# Mutational analysis of a minibinder against an ABM domain-containing protein

A histidine in a glycine-containing loop marks the site considered here, on an ABM domain-containing protein from Alphaproteobacteria. Neighbouring helices contribute small nonpolar side chains and several charged ones. The binder is a helical miniprotein of 87 residues.

Target sequence: MTLILAGTIRIAPERLADLRPHLRAQVENTRAEPGCLDYALTEDPLDPGLIRVYEHFESEAALEHHRATPHMAAWRAACAELGVHGRDLQSFDISAYRKI

Starting binder sequence: MSYYEKAEAVKKETQEALKKLPFSQKDAERLMELYDQMVDIAESFAAKARAKAKAAGGEMSEEDQAMLKYLESLAKGFGVVALSFYG

Predicted starting complex, target first:
Amino acid sequence: MTLILAGTIRIAPERLADLRPHLRAQVENTRAEPGCLDYALTEDPLDPGLIRVYEHFESEAALEHHRATPHMAAWRAACAELGVHGRDLQSFDISAYRKI
Amino acid sequence: MSYYEKAEAVKKETQEALKKLPFSQKDAERLMELYDQMVDIAESFAAKARAKAKAAGGEMSEEDQAMLKYLESLAKGFGVVALSFYG
């Protein structure tokens, strides 16, 4: 059974340019984790400052490993510095999935 | 309530939540909500202070600059703790 975490986070639009290098680093480093199936932090095309979050992990253990990484700690520090807030995520237990 | 009074109320509740034993998942969720409130206070004040300065054709007053610095310092400080629960 895999896990999907999906939702949104926010930043003031005027801080978005400063966030972008941190978005890139977090996505690159998280996608390199053995248990990460997919990971995205994407800017919403209609709502400046809204970042759409999509995370897909092989297991709860993979998610726990992800939460303990140095790049996750660096991401949290960047979020506090830049005022990233409004976390609204849901977790989905996925028993099966296929390409369509 | 003034921006200062709103920020002091959030600060007080945040400090009280951090003292709770045992510290629960609901306590962590509350800290994230309080952090969101603190960010909203700081950003709302900044927008209002910038609009006031622009309307007057000048820079933000020393008083408004000091208040903004204080509010941003609170948001950053409590963010360091609250965001440790971001997963």

All structures and outcomes are computed rather than measured, with each effect drawn from a comparison of predicted interfaces.

The target's histidine, H85, lies against Y35 and V39 of binder helix 2. From the same helix, Y35 and D36 hydrogen-bond to the target backbone at V84 and G86, respectively, and R50 forms a salt bridge with target E14. In binder helix 3, E72 and K76 pair with target R15 and E81, while L83 rests on target C79 and A80. Each variant is compared with the template, the best design up to that point.

## 1. V80I+S84D

In simulations of the complex, the V80I+S84D variant is predicted to bind far less favorably than the starting template. Binder V80 and S84, both in helix 3, only graze target A80 and R76, respectively. The variant has no reliable bound arrangement, so its contacts cannot explain the loss, and neither mutation can be singled out. The template stands.

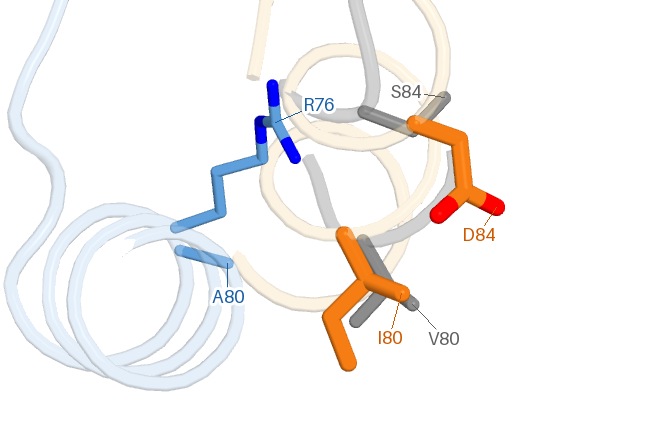
V80I+S84D laid onto the template's pose, with old side chains in gray, new ones in orange, and target R76 and A80 in blue. Only one of the repeated predictions is pictured each time, with dashes for its possible hydrogen bonds; some don't hold up in repeat predictions, and the text doesn't count them.

## 2. E43L+Y86W

The E43L+Y86W variant, set against the template, is a stronger predicted binder. In helix 2, L43 packs against target A12, whereas the glutamate only brushes A12, G83 and H85. In the binder's terminal loop, W86 keeps the tyrosine's backbone hydrogen bond to target R76 and its contact with R87, and also reaches C79 and V84. Both mutations plausibly bury more nonpolar surface, although their shares cannot be separated. The pair is carried forward.

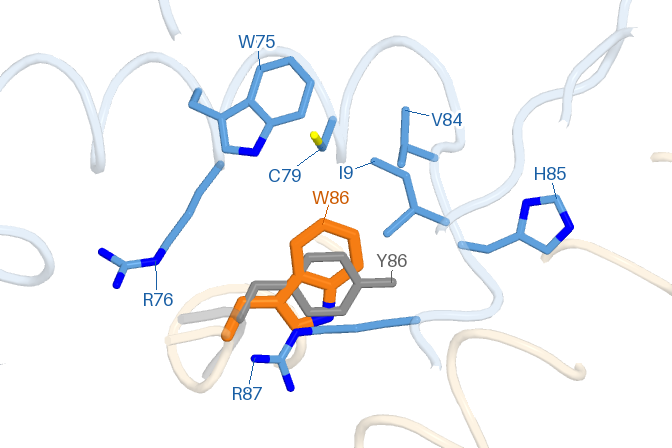
Y86W among target I9, W75, R76, C79, V84, H85 and R87.

## 3. S73G+V80E

Applied to the template, S73G+V80E is predicted to disfavor binding. Binder position 73 has no persistent target contact in either form, and position 80 stays in marginal contact with target A80. The contacts therefore offer no explanation. Glycine may loosen helix 3, or a carboxylate may be poorly suited to the neighbourhood of an alanine. Neither mutation is kept.

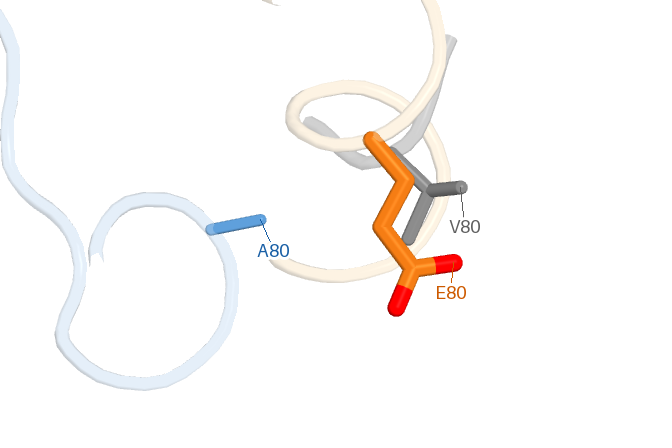
V80E beside target A80.

## 4. Y35W+L83V

When modelled with the target, Y35W+L83V binds much less favorably than the template. In the template, binder Y35 hydrogen-bonds to the backbone of target V84 and lies against V84 and H85. Binder L83 covers target C79 and A80, with its backbone hydrogen-bonded to R76. The variant cannot be placed with confidence and is discarded. Tryptophan lacks the hydroxyl and valine has a shorter reach, so either could be responsible.

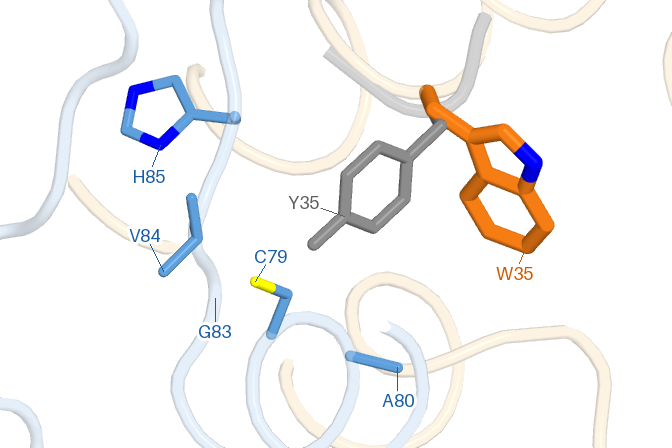
Y35W superimposed on the template's pose, near target C79, A80, G83, V84 and H85.

## 5. R50K

Relative to the template, the R50K variant is expected to be a weaker binder. The salt bridge from helix 2 to target E14 survives, and binder M32 and W86 even gain contacts with target R87 and W75, respectively. These changes do not account for the decline. One possibility is that arginine's broad guanidinium group pairs with the carboxylate better than lysine's single amine. R50 is retained.

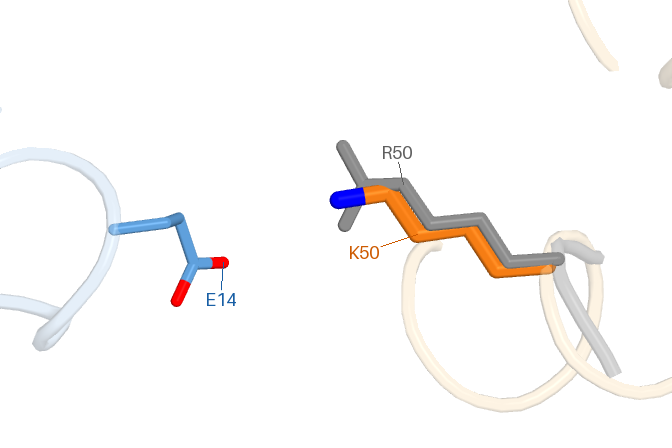
R50K opposite target E14.

## 6. V39H

Introduced into the template, V39H strongly disfavors predicted binding. The valine in helix 2 contacts target H85, and the histidine contacts both H85 and G83. Elsewhere, however, binder E72 loses its salt bridge to target R15, and binder L83 its backbone hydrogen bond to target R76. The larger, polar ring may shift the binder enough to disturb helix 3, so that a local gain carries a distant cost. Valine stays.

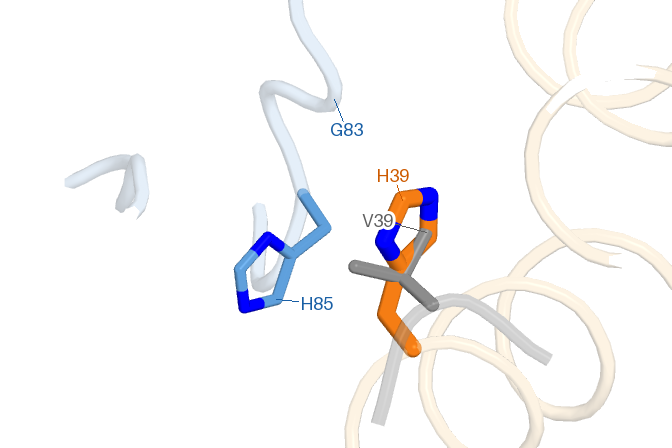
V39H next to target G83 and H85.

## 7. L83K

In the simulated complex, the L83K variant is predicted to bind far less favorably than the template. The leucine in helix 3 gives target C79 and A80 a nonpolar partner, whereas with lysine no dependable binding mode emerges. Since this is the only mutation, the loss belongs to position 83, probably because the patch cannot compensate for burying a charge. The template is unchanged.

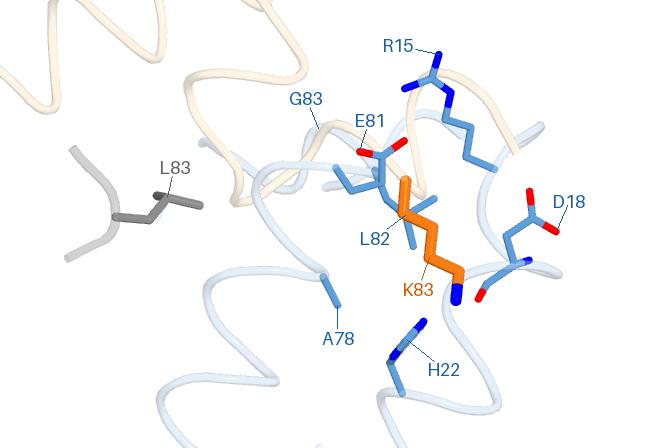
L83K overlaid on the template's pose, with target residues including R15, A78, E81, L82 and G83.

## 8. Y35I+E72D

Compared with the template, Y35I+E72D is computed to be a much weaker binder. Its position on the target is uncertain, so any explanation rests on the original contacts. Isoleucine cannot reproduce the hydrogen bond from binder Y35 to the backbone of target V84, and aspartate, one methylene shorter than E72, may struggle to reach target R15. Both mutations are dropped.

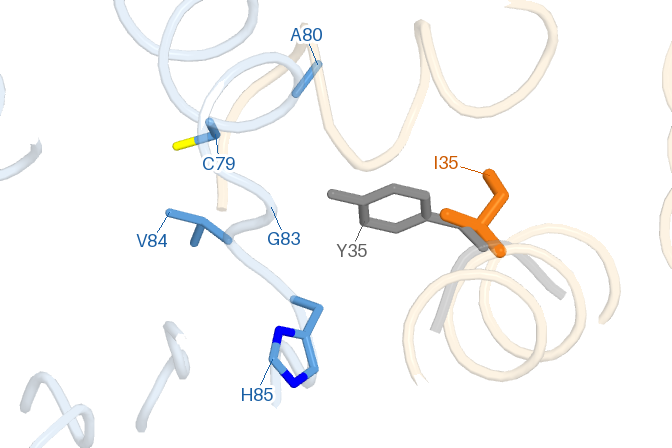
Y35I placed in the template's pose, alongside target C79, A80, G83, V84 and H85.

## 9. L83R

On the template, L83R is expected to disfavor binding severely. The leucine's packing against target C79 and A80 gives way to a complex with no well-defined geometry. The agreement with L83K supports the inference that a long, positively charged side chain is a poor match for this small nonpolar patch. Leucine remains in place.

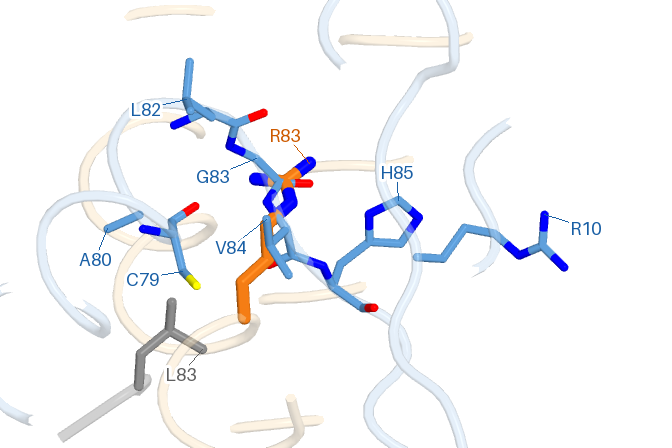
L83R laid onto the template's pose, with target residues including C79, A80, V84 and H85.

## 10. Y35F+G79N

Simulated with the target, Y35F+G79N is expected to bind much less favorably than the template. Phenylalanine preserves the ring of binder Y35 but removes the hydroxyl that bonds to the backbone of target V84. Asparagine adds bulk in helix 3, where binder G79 lightly touches target A80. No trustworthy complex results, and a lost hydrogen bond cannot be distinguished from crowding as the cause. The variant is set aside.

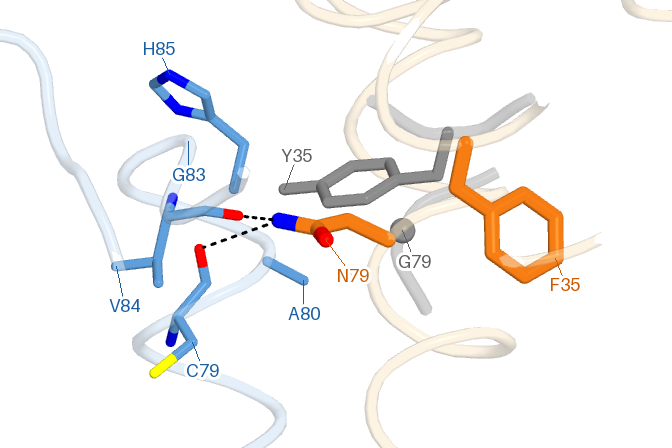
Y35F+G79N with target C79, A80, G83, V84 and H85.

## 11. K76N+W86H

The K76N+W86H variant is a far weaker predicted binder than the template. Neutral asparagine cannot replace the salt bridge from binder K76 to target E81, and histidine offers less surface than W86 to target C79, V84 and R87. Either deficit could matter, but the variant's placement is too uncertain to show which contacts persist. The template keeps K76 and W86.

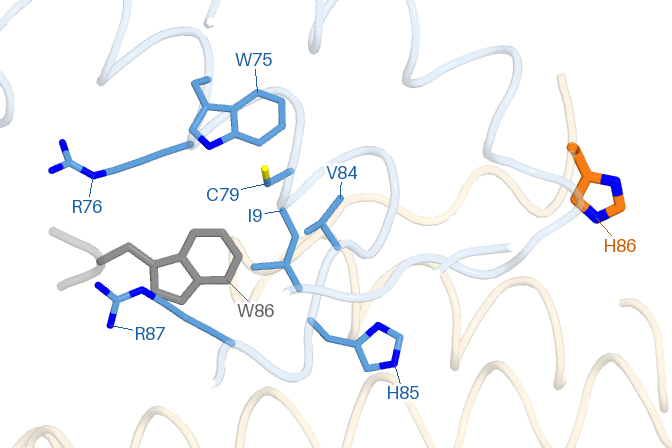
W86H superimposed on the template's pose, among target I9, W75, R76, C79, V84, H85 and R87.

## 12. D36V+K76H

Added to the template, D36V+K76H heavily disfavors modelled binding. Valine has no polar group to continue the hydrogen bond from binder D36 to the backbone of target G86. Histidine, shorter than lysine and mostly uncharged, is probably a poorer partner for target E81. The variant finds no convincing orientation, the two effects remain unresolved, and neither mutation is adopted.

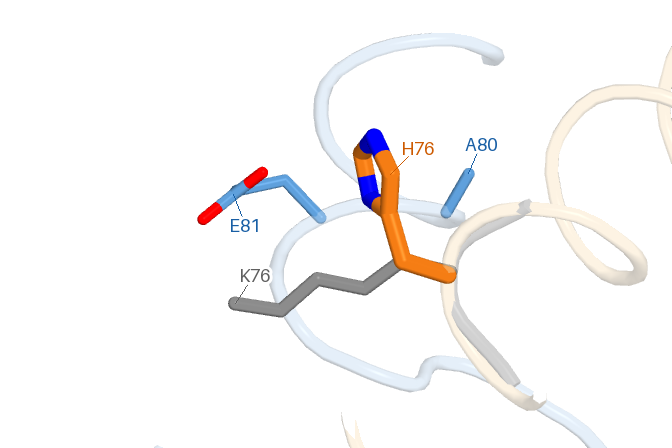
K76H overlaid on the template's pose, beside target A80 and E81.

## 13. M32E

In simulations of the complex, the M32E variant is predicted to bind more favorably than the template. The methionine in helix 2 makes no lasting contact with the target, whereas the glutamate forms a salt bridge with target R87. The gain most likely comes from supplying a complementary charge at a position with no steady interaction to lose. M32E joins E43L and Y86W in the template.

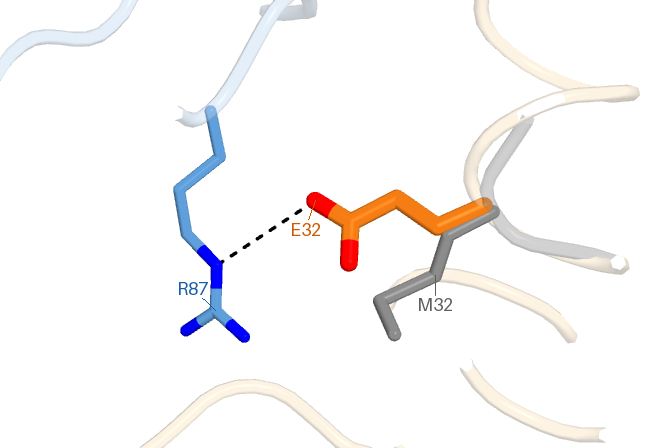
M32E facing target R87.

## 14. K76S+L83Y

Set against the new template, K76S+L83Y is predicted to be a much weaker binder. Serine has neither the charge nor the length with which binder K76 engages target E81. Tyrosine may be too bulky for the place L83 occupies against target C79 and A80. Without a reliable structure for the variant, both explanations remain tentative. The pair is not carried forward.

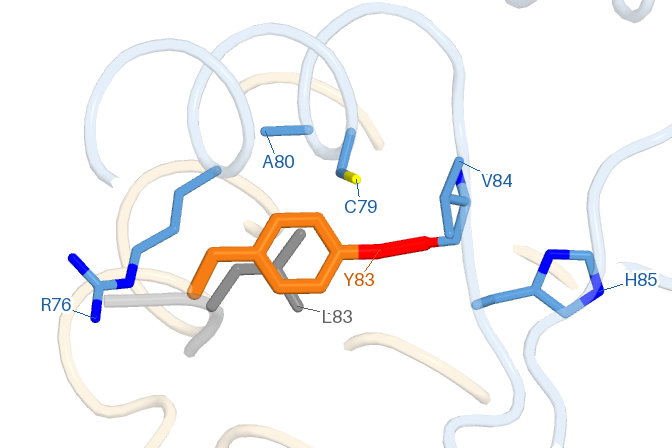
L83Y near target R76, C79, A80, V84 and H85.

## 15. T14F+S84K

Applied to the template, T14F+S84K is computed to favor binding. The contacts do not reveal why: binder position 14, in helix 1, has no stable target contact before or after, and K84 only grazes target R76, as the serine does. An indirect effect on the binder's fold or surface charge is conceivable, but neither mutation is tested alone. Both enter the template.

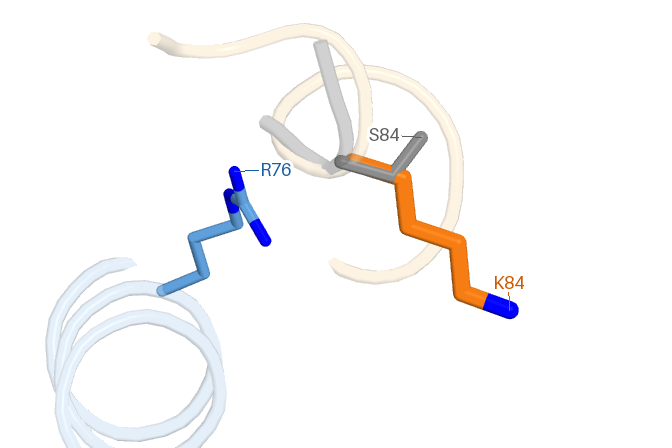
S84K beside target R76.

## 16. L21E

In the modelled complex, the L21E variant binds about as favorably as the template. Position 21 lies in a binder loop, where neither leucine nor glutamate maintains contact with the target. This probably explains why so marked a change in chemistry has little effect. The template keeps its leucine.

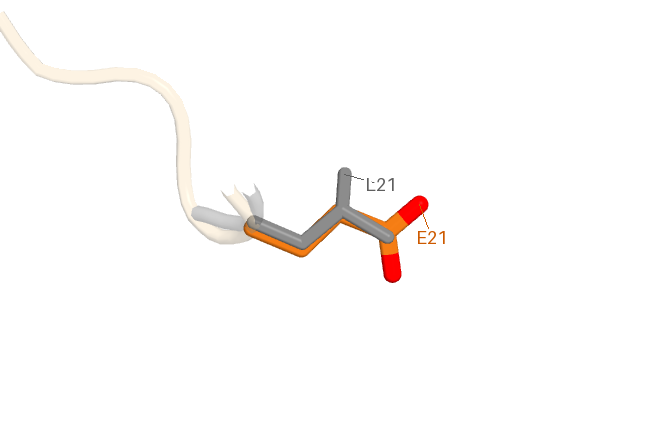
L21E, with no target residue near enough to be drawn.

## The resulting design and the preferences of the site

The best design overall is variant 15, which carries T14F+M32E+E43L+S84K+Y86W. Its predicted binding is far better than that of the starting design, and its interface is modelled with confidence.

Final binder sequence: MSYYEKAEAVKKEFQEALKKLPFSQKDAERLEELYDQMVDIALSFAAKARAKAKAAGGEMSEEDQAMLKYLESLAKGFGVVALKFWG

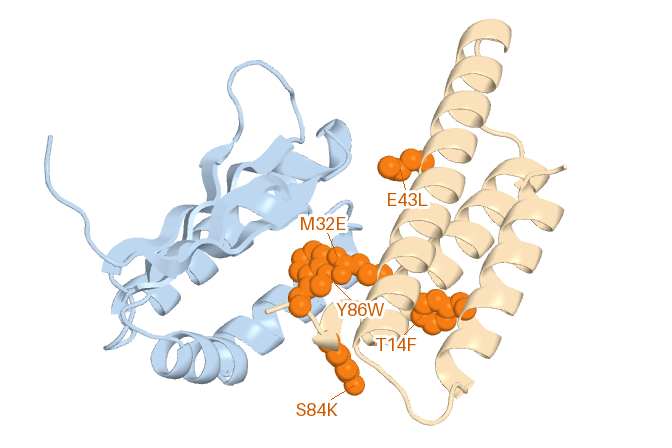
The whole final complex, with the target in pale blue, the binder in pale orange, and side chains that differ from the start as orange spheres.

The predictions favor a binder that covers the target from C79 to R87 with well-fitted nonpolar and aromatic side chains. Single mutations give the clearest support to leucine at binder position 83, against target C79 and A80, and to a compact valine at 39, against target H85. Paired mutations suggest, less directly, a large aromatic at binder position 86, with tyrosine at 35 and aspartate at 36 to hydrogen-bond to the target loop's backbone. Binder F14, L43 and K84 accompany improvements, but none is among the final design's main contacts.

Around this core, the predictions favor complementary charges: binder E32 for target R87, R50 for E14, E72 for R15 and K76 for E81. They argue against a positive charge at binder position 83, histidine at 39 and lysine in place of arginine at 50. Replacing binder Y35 or K76 is also best avoided, since every variant that does so, always alongside a second mutation, is predicted to bind far more weakly.